# Mutating a minibinder against a DUF4417 domain-containing protein

The target was a DUF4417 domain-containing protein from the Terrabacteria group.

Target sequence: MHFYEFDYLFERVWRDPRRYLPILRRFNGVILPDFSVYRDMPLVMQLWNIYRSRAIGFWLQANGVEVIVNVRWGDRRTYRVCCDGAPKGGVIAVGTVGAVQSTEDRLFFAEGLAVVVRRLDPKAIVVYGSAPEEIFGRYREAGIEIVQFASETSCAHGEVA

Starting binder: RKRRYRLQADDVKEFLKRATEILEEDDDDDNDENVEIFLELMREFEDSGSDDFKDFLKDVLSDESVRELFEKLQ

Here is the predicted structure of the unmutated complex.
Amino acid sequence: MHFYEFDYLFERVWRDPRRYLPILRRFNGVILPDFSVYRDMPLVMQLWNIYRSRAIGFWLQANGVEVIVNVRWGDRRTYRVCCDGAPKGGVIAVGTVGAVQSTEDRLFFAEGLAVVVRRLDPKAIVVYGSAPEEIFGRYREAGIEIVQFASETSCAHGEVA
Amino acid sequence: RKRRYRLQADDVKEFLKRATEILEEDDDDDNDENVEIFLELMREFEDSGSDDFKDFLKDVLSDESVRELFEKLQ
Repeated sequence: MHFYEFDYLFERVWRDPRRYLPILRRFNGVILPDFSVYRDMPLVMQLWNIYRSRAIGFWLQANGVEVIVNVRWGDRRTYRVCCDGAPKGGVIAVGTVGAVQSTEDRLFFAEGLAVVVRRLDPKAIVVYGSAPEEIFGRYREAGIEIVQFASETSCAHGEVA
Repeated sequence: RKRRYRLQADDVKEFLKRATEILEEDDDDDNDENVEIFLELMREFEDSGSDDFKDFLKDVLSDESVRELFEKLQ
């Protein structure tokens, strides 16, 4: 399950958990929401969007849902917290939709991803959106599994464990 | 293995403390307003959720150090 393209779907889970949590429990990995975080946002909004994705993940876990932490970052000031609560040596998700369009965006994304990989040492990265070789190729060559899903694909990770 | 890396309430509380520290350390003249905005966003987020989520957030936010941060803005 992936909330990235269907923020309104997350709101349905949020407002009516009795109906939707049983459905989510059937998946072996639900990717947490990837709220927009841009480097030119006010810092408070960058931190807020990182925080609420993590808080939703804890709430889902408390309700018996297996989750995959989606790591998102803003400018360098958020690097201090963007990996908090994410697994070390495990599976993480990142979103590239709207984040790798310009050369500048790609450089910024690559910088933060390098920090994340260094800190978390993931065995696999689930990419929601495009996975440009100039950004992800070095990690694939280093033995990290890169699993890409297009923006219109529903994401269910029942077999990822 | 996935179960070894479960998020805990302490992880969320620690995130809140560190996020507030980052906002206070920023050289923006509006640091106190930014922390207040953060807390208002949390209140709006809590109010938009189900009763189960409201109870969950109350438990997370009951930590004395987090509560002290919120009281600076009152």

All structures and binding changes described here were computed, and none was measured.

## Across the binder's three helices

The first design made F56->Y in binder helix 3. The starting binder had no reliable placement on the target, so F56 had no known partners. With this mutation, predicted affinity stayed about the same. The added hydroxyl left the placement unresolved, and the starting binder remained the incumbent, the best design so far.

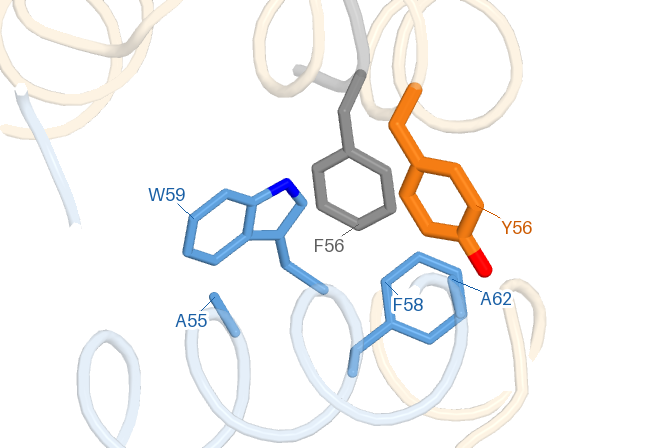
Binder F56->Y near target A55, F58, W59 and A62, with the old side chain gray, the new one orange and target residues blue. These views use one predicted model apiece and draw its polar contacts as dashes; some don't hold up in repeat predictions, and the text doesn't count them.

R18->A/L57->I changed binder helices 1 and 3, again at positions with no assignable contacts. The variant showed reduced predicted binding and was dropped. It too lacked a dependable pose, so contacts could not explain the decline.

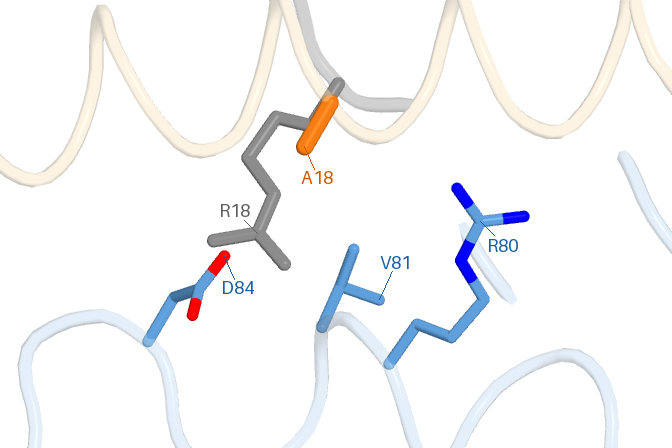
Binder R18->A with target R80, V81 and D84.

F45->L replaced a ring in binder helix 2 whose partners were likewise unknown. It was a predicted loss for binding and was set aside. The model still could not place the binder with confidence, leaving the cause open.

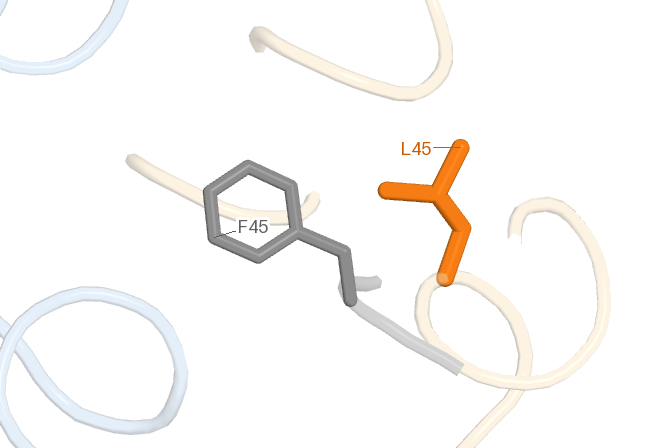
Binder F45->L, with the old binder laid onto the new pose and no target residue near enough to draw.

Q8->A/V12->M/N34->D altered a binder loop, helix 1 and helix 2, none yet with established contacts. In the predictions, the combination appeared to boost binding, and it became the incumbent. A definite pose emerged, with binder M12 lying against target Y51, R54, A55 and F58, while A8 grazed target F58 and D34 grazed target V44. Methionine's long, flexible side chain plausibly suited that largely hydrophobic patch, but no design separated the three mutations.

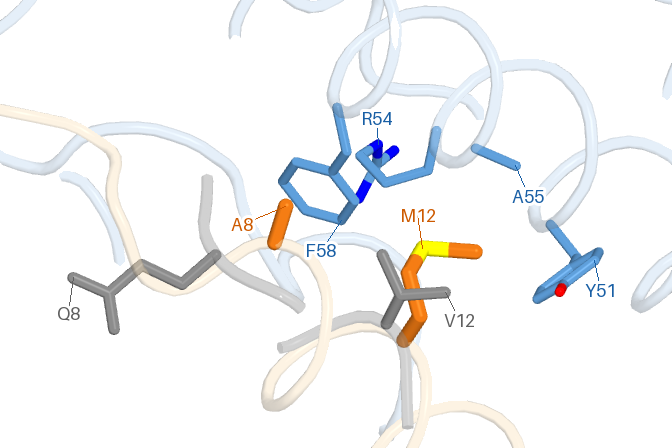
Binder V12->M and Q8->A with target Y51, R54, A55 and F58.

F56->L returned to binder helix 3, where the phenylalanine now rested on target F58, W59 and A62. Of the incumbent and the variant, the better predicted binder was the variant, which took over. L56 sat against target A55 and F58. Binder A19, D26 and I37 picked up contacts, while I22 and F38 lost some. The smaller side chain may have let the helices settle differently, something tyrosine would not have offered.

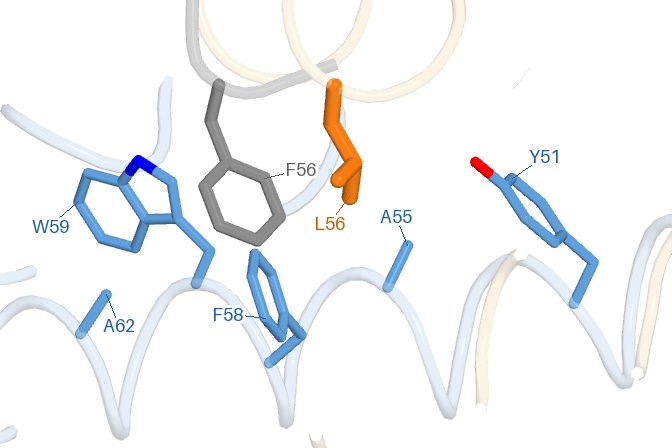
Binder F56->L with target Y51, A55, F58, W59 and A62.

F45->M replaced the helix 2 ring, which now lay against target W14 and W48. Here modelled affinity climbed, and the mutation was kept. The methionine held both tryptophans, and binder L41 gained contact with the target's own M45. An unbranched, sulfur-containing chain may have fitted these rings better than rigid phenylalanine or branched leucine, although leucine had been tried only before a pose emerged.

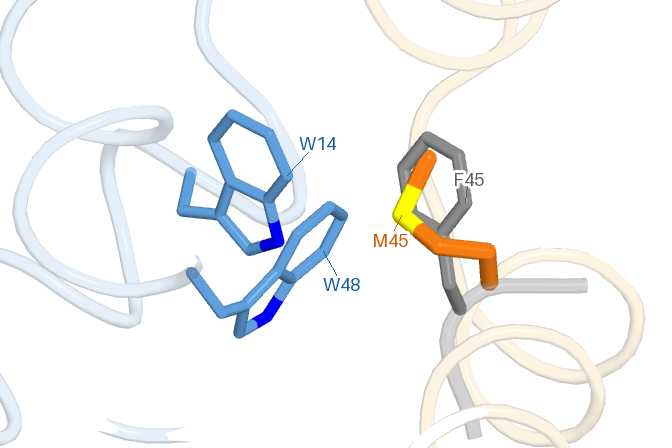
Binder F45->M with target W14 and W48.

## The side facing target V44 and D84

A9->K/R18->Y changed binder helix 1, where A9 touched target F58, and R18 touched target V81 and formed a salt bridge with target D84. The variant showed weaker predicted binding, so the incumbent stayed. K9 still reached F58, and Y18 lay on target R80 and V81, but the bridge to D84 was gone, as was one from binder E21 to R80. Losing these charge pairs probably hurt, though the lysine may also have contributed.

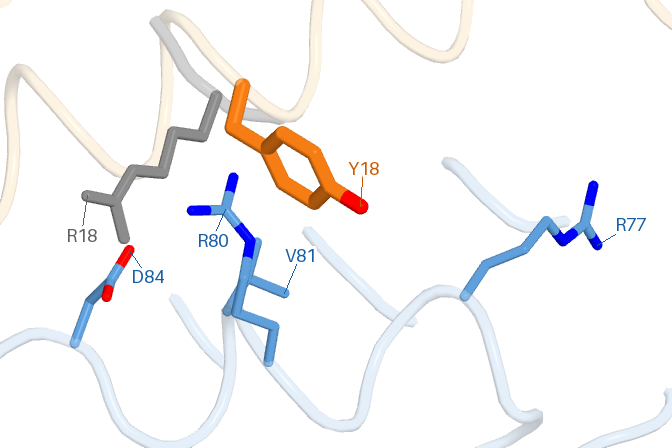
Binder R18->Y with target R77, R80, V81 and D84.

L23->A shortened a binder helix 1 residue that nestled against target L43, V44 and L47. It was a large predicted loss for binding and was discarded. The binder could no longer be placed reliably. Alanine was presumably too short to cover this hydrophobic patch, suggesting that the leucine acted as an anchor.

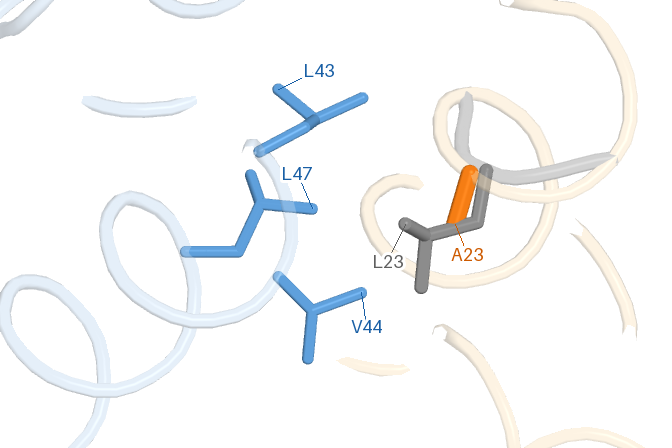
Binder L23->A with target L43, V44 and L47.

I37->W enlarged a binder helix 2 residue that touched target P42, V44 and M45. By the model's estimate, it appeared to compromise binding severely, and the incumbent stood. Once more, no trustworthy pose remained. The bulky indole probably had no room where isoleucine had fitted.

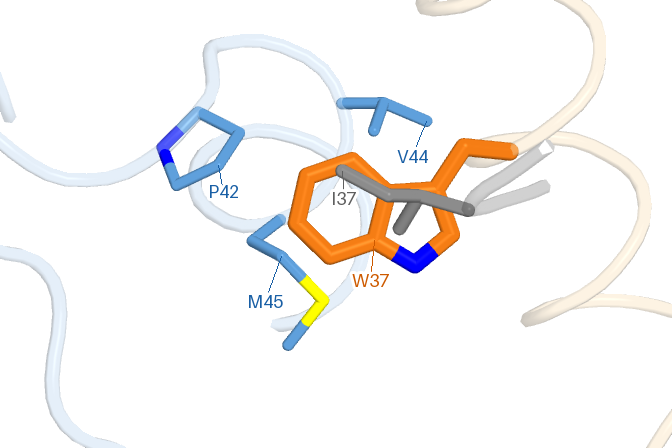
Binder I37->W with target P42, V44 and M45, the variant laid onto the earlier design's pose.

R18->L/G49->I replaced the binder arginine paired with target D84, along with a loop glycine that brushed target R15. Of the two designs, the incumbent was by far the better predicted binder and was retained. L18 kept only target V81, and I49 just reached target W14. The salt bridge vanished, and binder D11 came near the similarly negative D84. A branched residue may also have strained the loop, so the cost could not be assigned to either mutation.

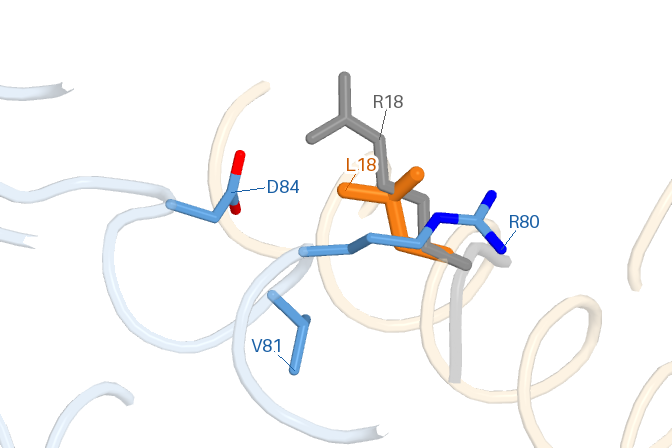
Binder R18->L with target R80, V81 and D84.

## Aromatic contacts around target W14 and Y51

F53->V changed a binder helix 3 residue seated among target W14, P17, A55, I56 and W59. With valine there, predicted affinity fell sharply, and the design was rejected. V53 made only glancing contact with P17 and W59, and binder I37 and L41 lost contacts too. Valine likely left much of this pocket empty.

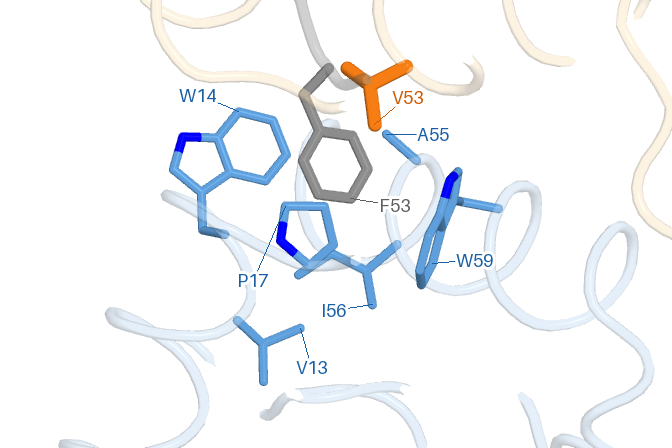
Binder F53->V with target V13, W14, P17, A55, I56 and W59.

R4->K/F15->I paired a binder loop residue that had no lasting target contact with a helix 1 ring touching target I50, Y51, V81 and D84. The variant showed improved predicted binding and became the incumbent. K4 had no steady partner either, while I15 lay against target Y51, R54 and D84. Binder E21 and E25 lost salt bridges to target R80, and like charges drew together, with binder E14 near target D84 and binder R18 near target R80. The contacts did not explain the gain, and neither mutation was tested alone.

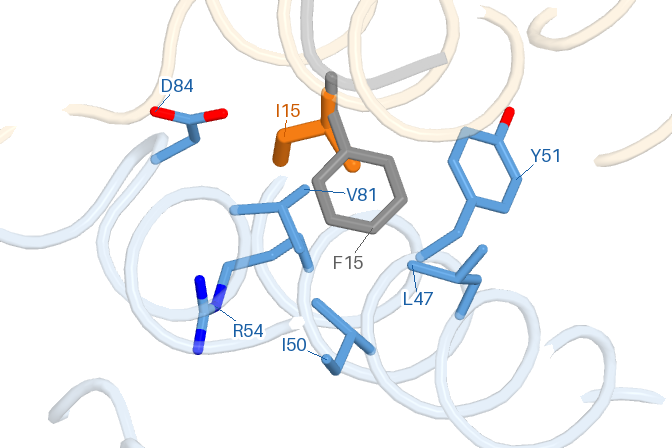
Binder F15->I with target L47, I50, Y51, R54, V81 and D84.

L16->F changed a binder helix 1 residue that leaned on target Y51. It was a predicted gain for binding and was carried forward. F16 kept the same partner, while binder D28 lost a salt bridge to target R77. Ring-to-ring packing with the tyrosine may have outweighed that loss.

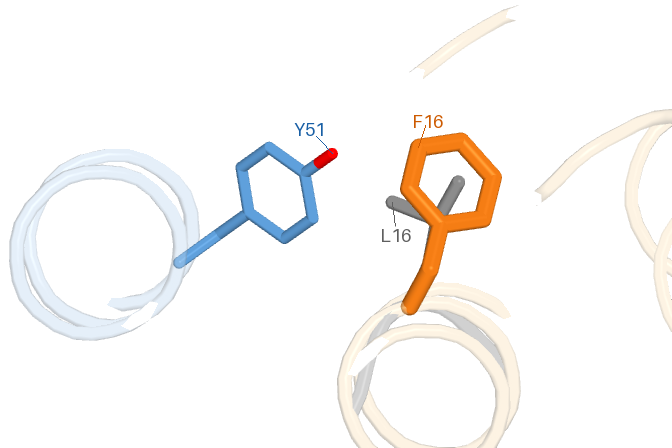
Binder L16->F with target Y51.

## Target L43, V44 and the W59 pocket

E14->H/L23->M/I37->L involved binder helices 1 and 2. E14 sat near the negative target D84, L23 covered target L43, V44 and L47, and I37 touched V44. In the predictions, the trio appeared to weaken binding greatly, and it was dropped. H14 touched D84 without the like-charge pairing, and L37 reached target P42, V44 and M45, but M23 kept only V44. Poorer coverage at position 23 may have mattered, though the mutations came together.

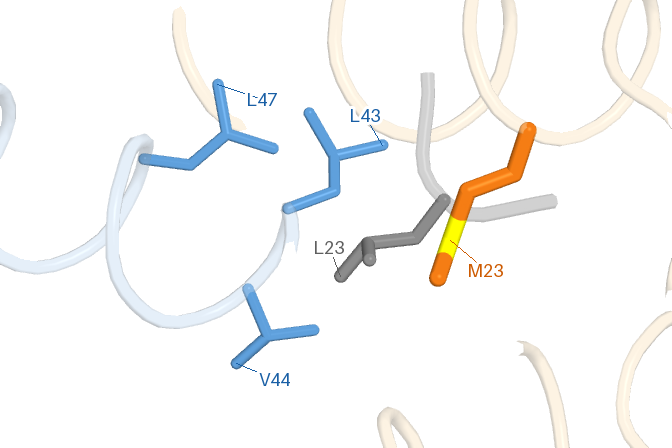
Binder L23->M with target L43, V44 and L47.

L23->M was then made alone, replacing the binder leucine on target L43, V44 and L47. Between the variant and the incumbent, the better predicted binder was the incumbent, which stayed. M23 retained all those partners, although binder I22 lost target L47 and binder D52 lost target R18. Leucine's branched shape probably fitted more snugly than either methionine or alanine. The milder decline suggested that E14->H, I37->L or both had added to the previous design's loss.

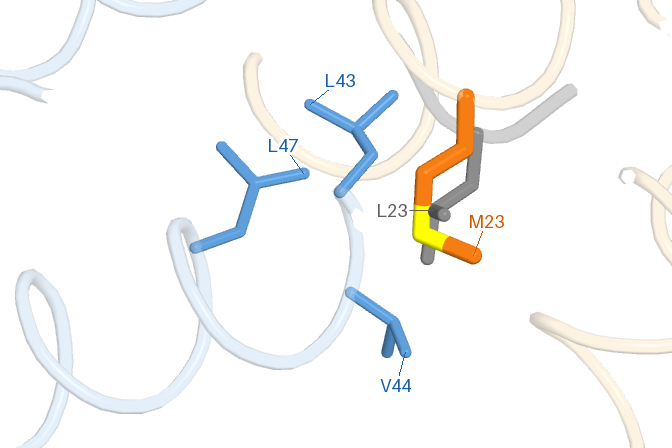
Binder L23->M on its own, with target L43, V44 and L47.

F53->M revisited the binder ring enclosed by target W14, P17, A55, I56 and W59. With methionine there, modelled affinity slipped, and the incumbent held. M53 reached the same partners, so the contacts alone did not explain the decline. Together with the steeper loss for valine, it suggested that the pocket favored both bulk and a flat aromatic face.

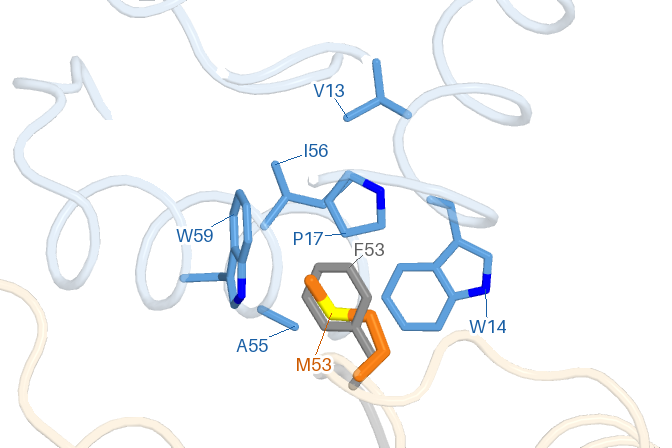
Binder F53->M with target V13, W14, P17, A55, I56 and W59.

## What the target wants

The best design carried R4->K/Q8->A/V12->M/F15->I/L16->F/N34->D/F45->M/F56->L. It had a confidently modelled interface and far better predicted binding than the start.

Final binder: RKRKYRLAADDMKEIFKRATEILEEDDDDDNDEDVEIFLELMREMEDSGSDDFKDLLKDVLSDESVRELFEKLQ

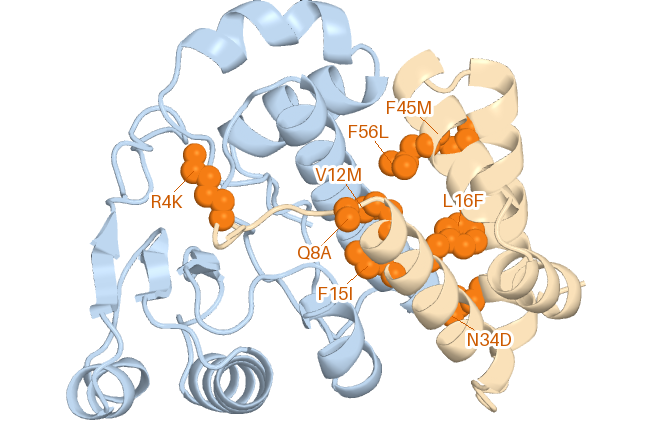
The whole final complex, with the target pale blue, the binder pale orange and side chains that differ from the start as orange spheres.

The predictions favored well-fitted hydrophobic side chains along the target's helices. The clearest anchors were binder L23 on target L43, V44 and L47, and an aromatic F53 in the pocket around target W14 and W59. Single mutations also supported binder F16 against target Y51, a flexible M45 against target W14 and W48, and a smaller L56 beside target A55 and F58. Binder M12 and I15 packed around target Y51 and R54, though each arrived with other mutations.

In the final model, salt bridges joined binder K4, R18, D26 and D52 to target E66, D84, R77 and R18, respectively. Keeping arginine at binder position 18 looked prudent, although it was never replaced alone. The predictions argued most strongly against small residues at binder positions 23 and 53 and against tryptophan at 37. Even methionine at 23 or 53, which reached the same target residues, lowered predicted binding.